# Design review: a minibinder for a Methanobacteriales class II aldolase/adducin family protein

The target was a class II aldolase/adducin family protein from Methanobacteriales.

Target sequence: MNIKELVKAAHYLYSSGLVLGSAGNISIRLSMGEIAITPTGVPLSLVTEENVAIVGMDGSRLLGGDPSSELYLHLGIYKVRKDIKSIVHTHSPYATAFAFSDKRLKGLEGFNGVEEDSMVEVAYHKPGSLELARECAEKIKEGKILILKNHGVVCCGSNLREAIQLAEFIEQSAKTQFLAYILTKI

Starting binder: SNLFDPDAEQSDTPAGRLKRLIRRRIEEEKRRVGGRFNSKTRMRVVRRVLKENGVKLSEQQFFLLDPQFI

The two are predicted to dock like this:
């Protein structure tokens, strides 16, 4: 996985509607010691090879722009899970709506790759905080998808394609569950 | 080459020696307090040893170091 692929993925997430404005961030593991992560304050549609941040596992900025405000959420996950090579964080509407509610996302027959035991809830913490990063690192040991209460979703993969597919599947699953719920109420 | 390198503990470098010292002090504290040992106790030991050895880290750096001692 390389920086060019990360840039294409950022543009795809924006065009597909999984992120909006300057919300959302995505990273890849370049090596055992380095990641590439999208910059803070830049809409994913405007990410370039030049403004992507290259960051060491010690938190040092090596090249590019200023990293996402969720940098430590990403680094914490990479430190505890060597098999994770890409992380996608979204605020997609249907999955995020479940994060703001007391309702849990369920596994739906026909939505392969999204299983209930792979989705783990994370309590609300201020976005960008070390408290959020710490709980995410603890909880990712239990699954691949973190539901950040009152915030959004984090999807982890062994590659960039898997992480993006999880983000797409969880949003589609959430949309289907919401619509099915509405149909039972009318 | 530094405290954040997962292989440093096995080396005969200042960082490797310091990582081994931290691990030993954690084990000593576990024995001293028994079942009351927790993540807060662990981090207190880490911070104390680093301070005693003149190492200053930001809170972000402590966070990134912490997973290596769990």
């Amino acid at each position: 996985m390389n920086i060019k692929e990360l840039v294409k993925a950022a543009h795809y997430l924006y065009s597909s509607g999984l992120v909006l404005g300057s919300a959302g961030n995505i990273s890849i593991r370049l090596s055992m010691g380095e990641i590439a992560i999208t910059p803070t304050g830049v809409p994913l549609s405007l990410v370039t090879e030049e403004n992507v941040a290259i960051v060491g596992m010690d938190g040092s900025r090596l090249l590019g722009g200023d990293p996402s405000s969720e940098l430590y959420l990403h680094l914490g996950i990479y430190k505890v899970r060597k098999d994770i090579k890409s992380i996608v964080h979204t605020h997609s509407p249907y999955a995020t709506a479940f994060a703001f509610s007391d309702k849990r996302l369920k596994g739906l027959e026909g939505f392969n790759g999204v299983e209930e035991d792979s989705m783990v809830e994370v309590a609300y913490h201020k976005p960008g905080s070390l408290e959020l990063a710490r709980e995410c690192a603890e909880k990712i040991k239990e699954g691949k998808i973190l539901i950040l209460k009152n915030h959004g979703v984090v999807c982890c993969g062994s590659n960039l394609r898997e992480a993006i597919q999880l983000a797409e599947f969880i949003e589609q699953s959430a949309k289907t569950q919401f619509l099915a719920y509405i149909l039972t109420k009318i | 080459s530094n405290l954040f390198d997962p292989d440093a503990e096995q080396s005969d470098t200042p960082a490797g020696r310091l990582k081994r010292l931290i691990r030993r002090r954690i084990e000593e504290e576990k024995r001293r307090v028994g079942g009351r040992f927790n993540s807060k106790t662990r981090m207190r030991v880490v911070r104390r040893v680093l301070k005693e050895n003149g190492v200053k880290l930001s809170e972000q750096q402590f966070f990134l170091l912490d997973p290596q001692f769990i």

All structures and binding effects described here were predicted by computation rather than measured.

## Met43Gln

Met43, in the binder's second helix, was replaced by glutamine. Its contacts were unknown because the starting design could not be placed reliably on the target. The prediction for Met43Gln: a better binder, which became the template, the design on which further mutations were made. Gln43 formed no stable contact with the target, so contacts did not explain the gain.

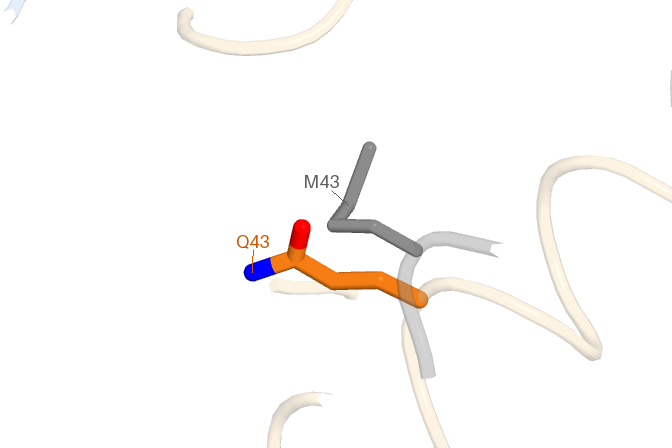
Met43Gln, with the old side chain in gray and the new in orange; target residues, blue in close-ups, were too distant to draw here. In every panel, a dashed line is a polar contact in that particular model; some don't hold up in repeat predictions, and the text doesn't count them.

## Val33Ile

Val33, in the binder's first helix, had no lasting contact with the target and was enlarged to isoleucine. Compared with the template, the variant's predicted binding was about equivalent. Ile33 also stayed clear, so the extra carbon probably had no target surface to cover. Valine was retained.

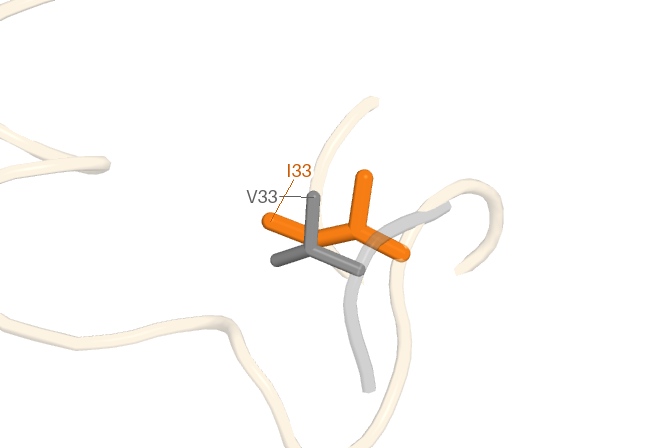
Val33Ile, with no target residue near enough to draw.

## Pro67Arg

Arginine replaced Pro67, which rested on target Lys79 and Val80 from the binder's third helix. The model suggested that this left affinity far lower than before, and the mutation was dropped. The variant had no reliable binding position. A long, positive side chain probably fitted poorly beside the target's positive Lys79 and nonpolar Val80.

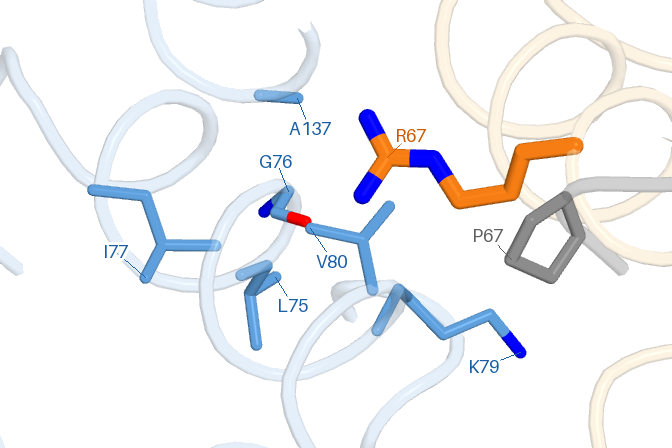
Pro67Arg overlaid on the template's pose, with target Leu75, Gly76, Ile77, Lys79, Val80 and Ala137.

## Pro6Leu/Glu27Asn

Pro6, in a binder loop that grazed target Lys82, became leucine, while Glu27, in the first helix and without steady target contact, became asparagine. The prediction for Pro6Leu/Glu27Asn: a better binder, and the new template.

Leu6 lightly touched target Lys79 as well as Lys82, and Asn27 found no partner. Leucine may have suited the nonpolar stems of these lysines, but the contacts were faint and neither mutation was tested alone.

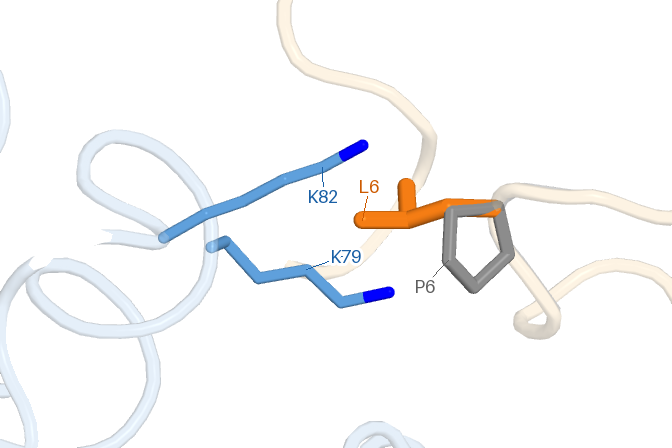
Pro6Leu beside target Lys79 and Lys82.

## Phe4Ile/Gln60Ile

Binder Phe4 and Gln60 both became isoleucine. Phe4, in a loop, lay against target Asp58 and hydrogen-bonded through its backbone to target Lys79. Gln60, in the third helix, leaned on target Tyr72 and Leu130. The variant's predicted binding was judged far worse than the template's, and it was set aside.

No dependable complex emerged. Isoleucine branches close to the backbone and may have reproduced neither the ring's flat surface nor glutamine's reach, though the two effects could not be separated.

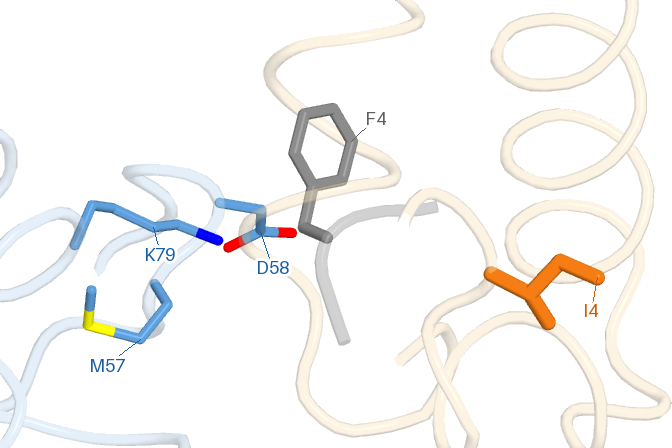
Phe4Ile overlaid on the template's pose, with target Met57, Asp58 and Lys79.

## Phe4Glu/Gln60Val

Glutamate replaced binder Phe4 beside target Asp58 and Lys79, and valine replaced binder Gln60 on target Tyr72 and Leu130. The model put affinity far lower than before, so the template stood.

The binder's placement became uncertain. Glutamate could have been repelled by target Asp58, and valine is short and less favorable in a helix than glutamine. Either mutation might have caused the loss.

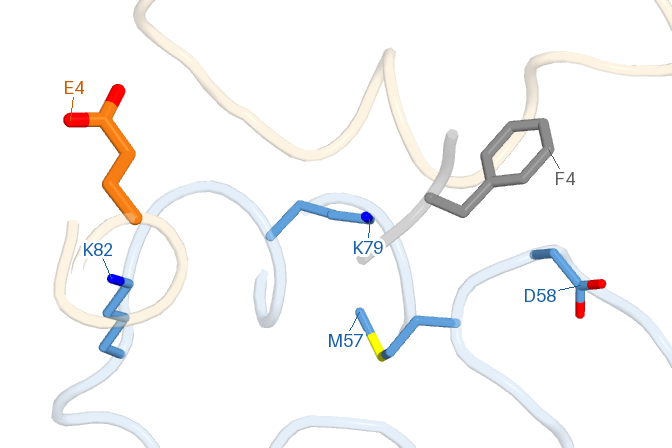
Phe4Glu overlaid on the template's pose, with target Met57, Asp58, Lys79 and Lys82.

## Leu6Trp/Phe63Asn

Binder Leu6, which brushed target Lys79 and Lys82, became tryptophan, and Phe63 became asparagine. From the third helix, the Phe63 ring sat among target Tyr72, Gly76, Leu130, Ala133, Arg134 and Ala137. The computed result for the pair: a much worse binder, which was not kept.

The variant could not be positioned with confidence. A small polar amide would probably have left that largely nonpolar patch poorly covered, although the bulky tryptophan could also have contributed.

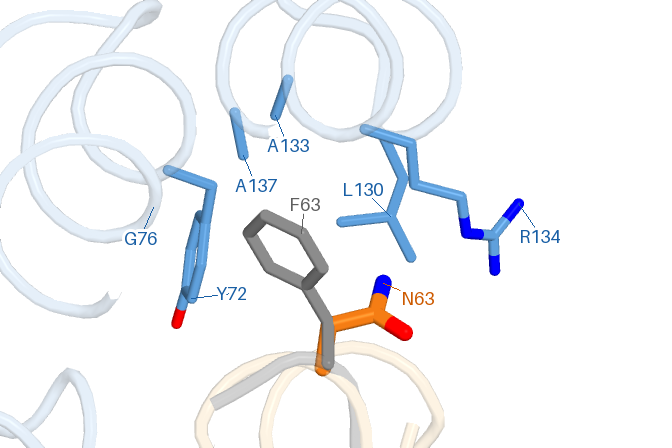
Phe63Asn overlaid on the template's pose, with target Tyr72, Gly76, Leu130, Ala133, Arg134 and Ala137.

## Phe63Leu

Binder Phe63, which spanned the target helices carrying Tyr72 and Leu130, was changed on its own to leucine. Against the template, modelled binding was judged far worse, and phenylalanine stayed.

No trustworthy pose remained. Because leucine is also hydrophobic, nonpolar character alone appeared insufficient. The patch probably needed the ring's size and flat shape to cover the space over the target's small Gly76 and Ala133.

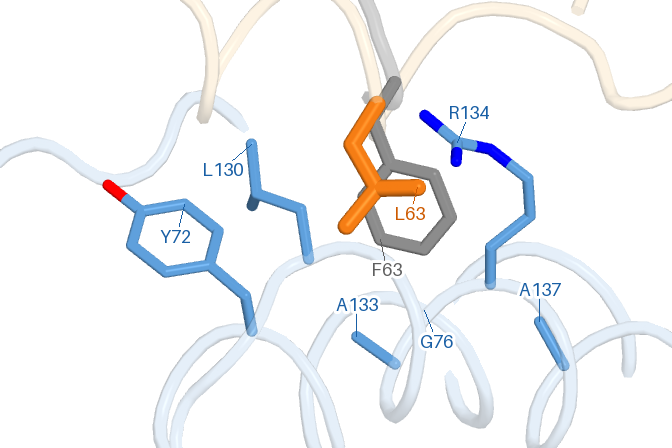
Phe63Leu among target Tyr72, Gly76, Leu130, Ala133, Arg134 and Ala137.

## Phe63Ile/Leu64Glu

Isoleucine replaced binder Phe63 on the same patch, and glutamate replaced its neighbor Leu64. That leucine nestled against target Asp58, Tyr72, Leu75 and Lys79, with a backbone hydrogen bond to Lys79. The model suggested that the pair left affinity far lower, and neither mutation was carried forward.

The complex was no longer well defined. Plausibly, losing the ring and placing a negative charge near target Asp58 and Leu75 were both costly, but their shares were unknown.

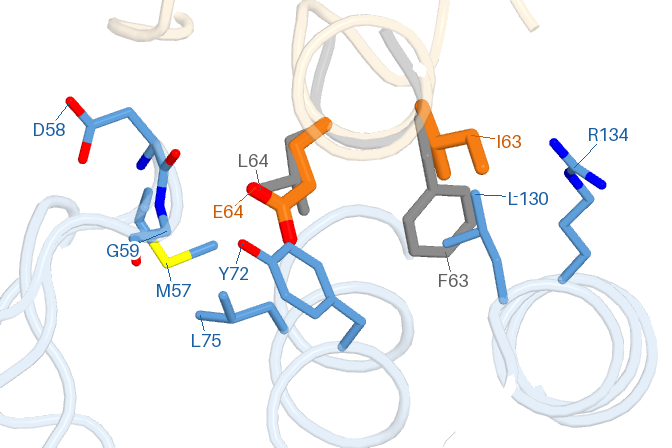
Phe63Ile/Leu64Glu overlaid on the template's pose, with target residues including Asp58, Tyr72, Leu75, Leu130 and Arg134.

## Leu64Ala

Binder Leu64, lodged among target Asp58, Tyr72, Leu75 and Lys79, was shortened to alanine. The prediction for Leu64Ala: a far worse binder, leaving the template unchanged. The model found no convincing placement. Alanine favors helices and can make the same backbone hydrogen bonds, so lost side-chain packing was the likeliest cause.

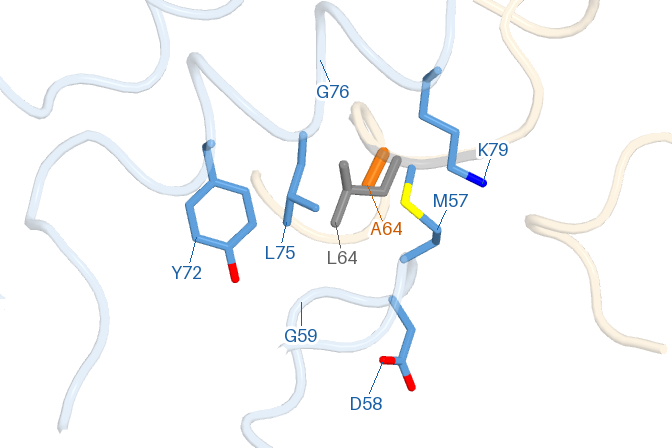
Leu64Ala overlaid on the template's pose, with target residues including Asp58, Tyr72, Leu75 and Lys79.

## Gln61Asn

Gln61, in the binder's third helix, only skimmed target Asp58 and was shortened by one carbon to asparagine. The variant's predicted binding was judged far worse than the template's, and it was discarded.

It had no reliable pose, a result that so faint a contact did not explain. Asparagine is a poorer helix former and may have unsettled the segment presenting binder Phe63 and Leu64.

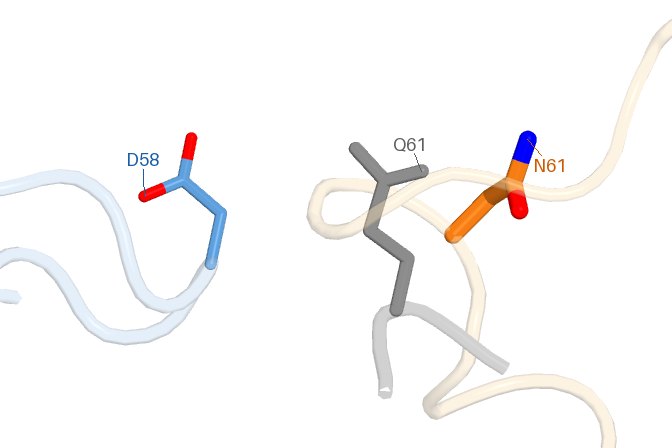
Gln61Asn overlaid on the template's pose, beside target Asp58.

## Leu64Ile

Binder Leu64, in contact with target Asp58, Tyr72, Leu75 and Lys79, was exchanged for its isomer isoleucine. The model indicated much lower affinity than before, so leucine remained.

The binding position was again uncertain. With size and hydrophobicity essentially preserved, shape was the probable cause: branching nearer the backbone may have spoiled the fit or strained the helix.

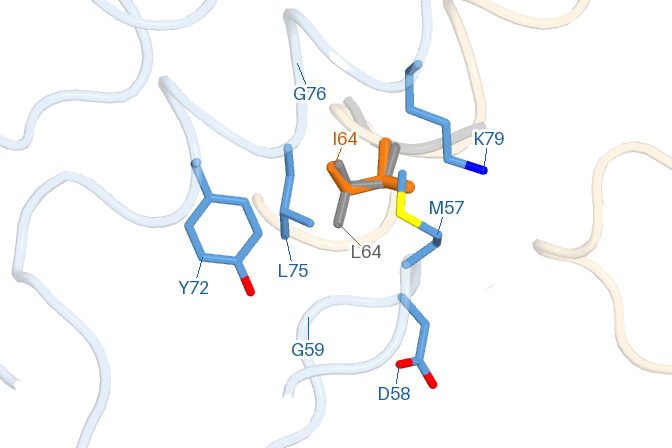
Leu64Ile among target residues including Asp58, Tyr72, Leu75 and Lys79.

## Gln68Met

Gln68, in the binder's third helix, had no persistent contact with the target and became methionine. The prediction for Gln68Met: a far better binder, adopted as the template.

Met68 lay against target Lys79, where its flexible, nonpolar side chain probably suited the lysine's hydrocarbon stem. Elsewhere, binder Leu6 settled onto target Met32 and Lys79, and binder Arg42 formed a salt bridge with target Glu138. Binder Glu59 lost its salt bridge to target Arg134, and binder Pro67 eased away from target Val80. The gain may therefore have reflected adjustments across the interface as well as the new contact.

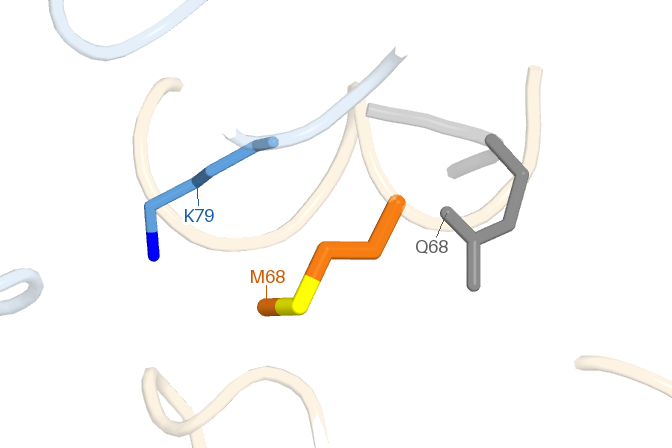
Gln68Met beside target Lys79, with the previous binder overlaid on the new pose.

## Arg42Tyr/Glu59Asp

Tyrosine replaced Arg42, which bridged from the binder's second helix to target Glu138. Aspartate replaced Glu59, which grazed target Leu130 and Arg134 from the third helix. Compared with the template, computed binding was far worse, and both mutations were dropped.

Tyr42 held no stable target contact, and Asp59 only brushed target Leu130. The binder shifted, separating its Met68 from target Lys79 and its Phe63 from target Ala137. Binder Leu6 gained packing with target Lys82, and binder Asp66 moved away from the like charge of target Glu138, but these changes apparently did not compensate. The lost salt bridge was a plausible cause, although neither mutation was isolated.

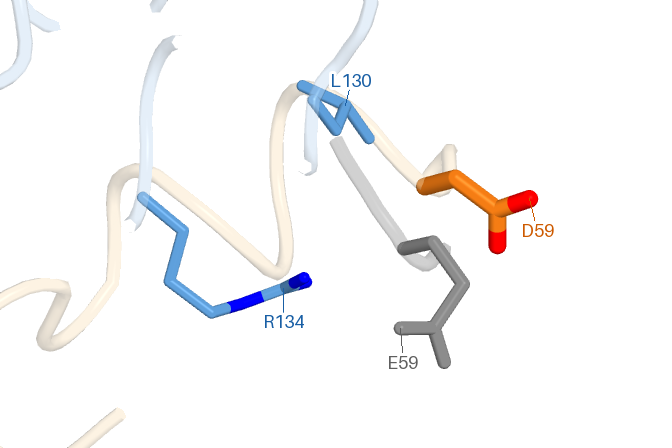
Glu59Asp beside target Leu130 and Arg134.

## Val49Ile

Val49, in the binder's second helix, had no steady partner on the target and became isoleucine. The model suggested that affinity stayed about where it was, and the template kept valine.

Ile49 likewise found no partner. Binder Ser39 gained a hydrogen bond to target Glu138, and binder Gln43 met target Arg134. However, binder Arg42 approached that same positive arginine, and binder Phe63 lost target Ala137. These changes may have offset one another.

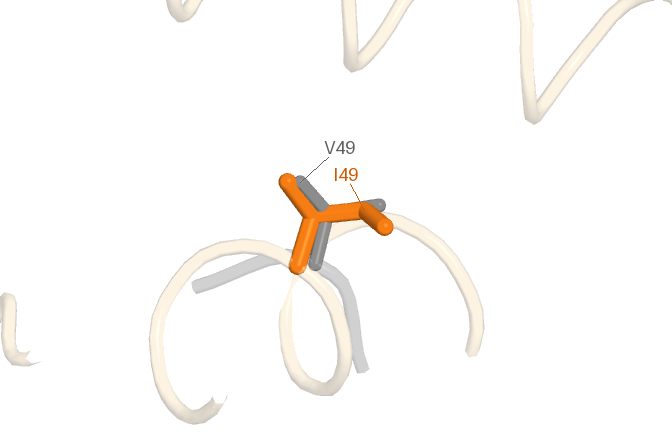
Val49Ile, with no target residue near enough to draw.

## Phe63Gln

Glutamine replaced binder Phe63, whose ring contacted target Tyr72, Gly76, Leu130, Ala133, Arg134 and Ala137. The modelled result for Phe63Gln: a much worse binder, which was not retained. Its position on the target could not be established. A flexible polar chain probably could not substitute for the broad aromatic surface, consistent with the asparagine, leucine and isoleucine variants.

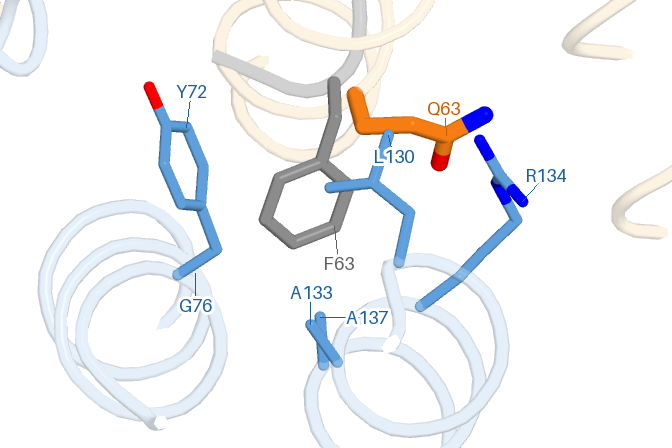
Phe63Gln overlaid on the template's pose, with target Tyr72, Gly76, Leu130, Ala133, Arg134 and Ala137.

## Pro67Val

Binder Pro67, by now only lightly touching target Gly76, Lys79, Val80 and Ala137, became valine. The variant's predicted binding was judged better than the template's, and the mutation was kept.

Val67 packed against target Lys79 and Ala137, suggesting that a compact nonpolar group fitted where arginine had not. Binder Leu6 gained packing with target Lys82, binder Ser39 hydrogen-bonded to target Glu138, and binder Asp66 moved away from that glutamate's like charge. In exchange, binder Phe63 lost target Ala137, binder Leu64 lost its backbone hydrogen bond to target Lys79, and binder Arg42 neared the positive target Arg134.

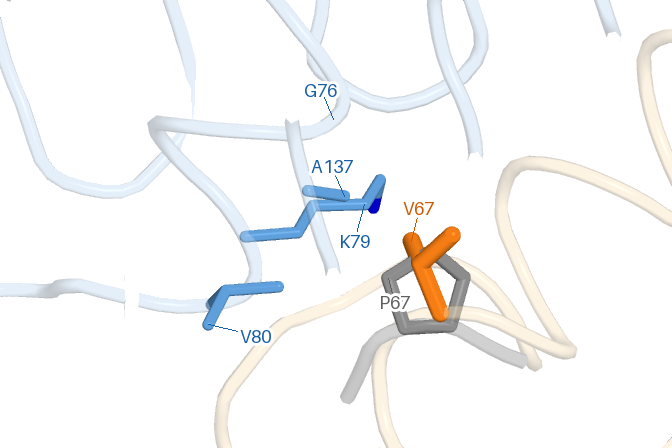
Pro67Val with target Gly76, Lys79, Val80 and Ala137.

## Pro6Leu/Glu27Asn/Met43Gln/Pro67Val/Gln68Met

The best design carried these five mutations. It was predicted to bind far better than the starting design, and its interface was modelled with confidence.

Final binder: SNLFDLDAEQSDTPAGRLKRLIRRRINEEKRRVGGRFNSKTRQRVVRRVLKENGVKLSEQQFFLLDVMFI

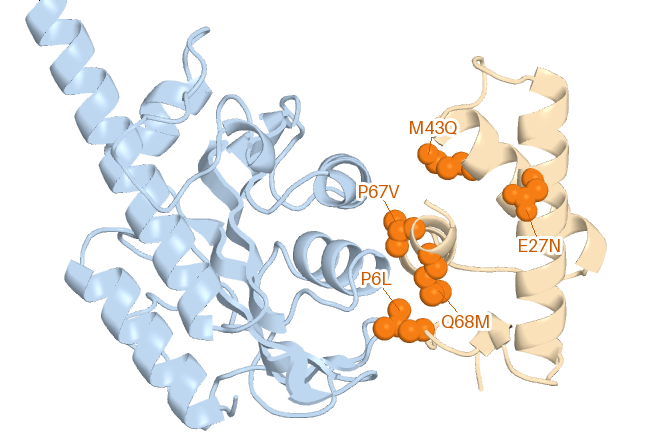
The final complex, with the target in pale blue, the binder in pale orange and side chains that differ from the start as orange spheres.

## What the predictions favored

The binder's third helix carried the core of the interface. The predictions favored phenylalanine at position 63, against target Tyr72, Gly76, Leu130, Ala133 and Arg134, and leucine at 64, against target Asp58, Tyr72, Leu75 and Lys79. Shape appeared to matter at both, since even conservative replacements sharply reduced predicted binding.

Around target Lys79, the model favored nonpolar binder side chains: compact valine at 67, flexible methionine at 68 and, less certainly, leucine at 6. Binder Phe4 and Gln60 also seemed worth keeping, although they were only changed together.

Polar contacts completed the site. Binder Ser39 and Arg42 engaged target Glu138, while binder Asp66 formed a salt bridge with target Arg134, against which binder Gln43 also rested. Binder Ile70 lay on target Ala137, Glu138 and Lys141. Positions 39, 66 and 70 were never varied, so their preferences remained unknown.

The predictions argued against smaller, polar or differently branched residues at binder positions 63 and 64, arginine at 67, asparagine at 61 and the Arg42Tyr/Glu59Asp pair. Enlarging the noncontacting valines at 33 and 49 brought no clear predicted benefit.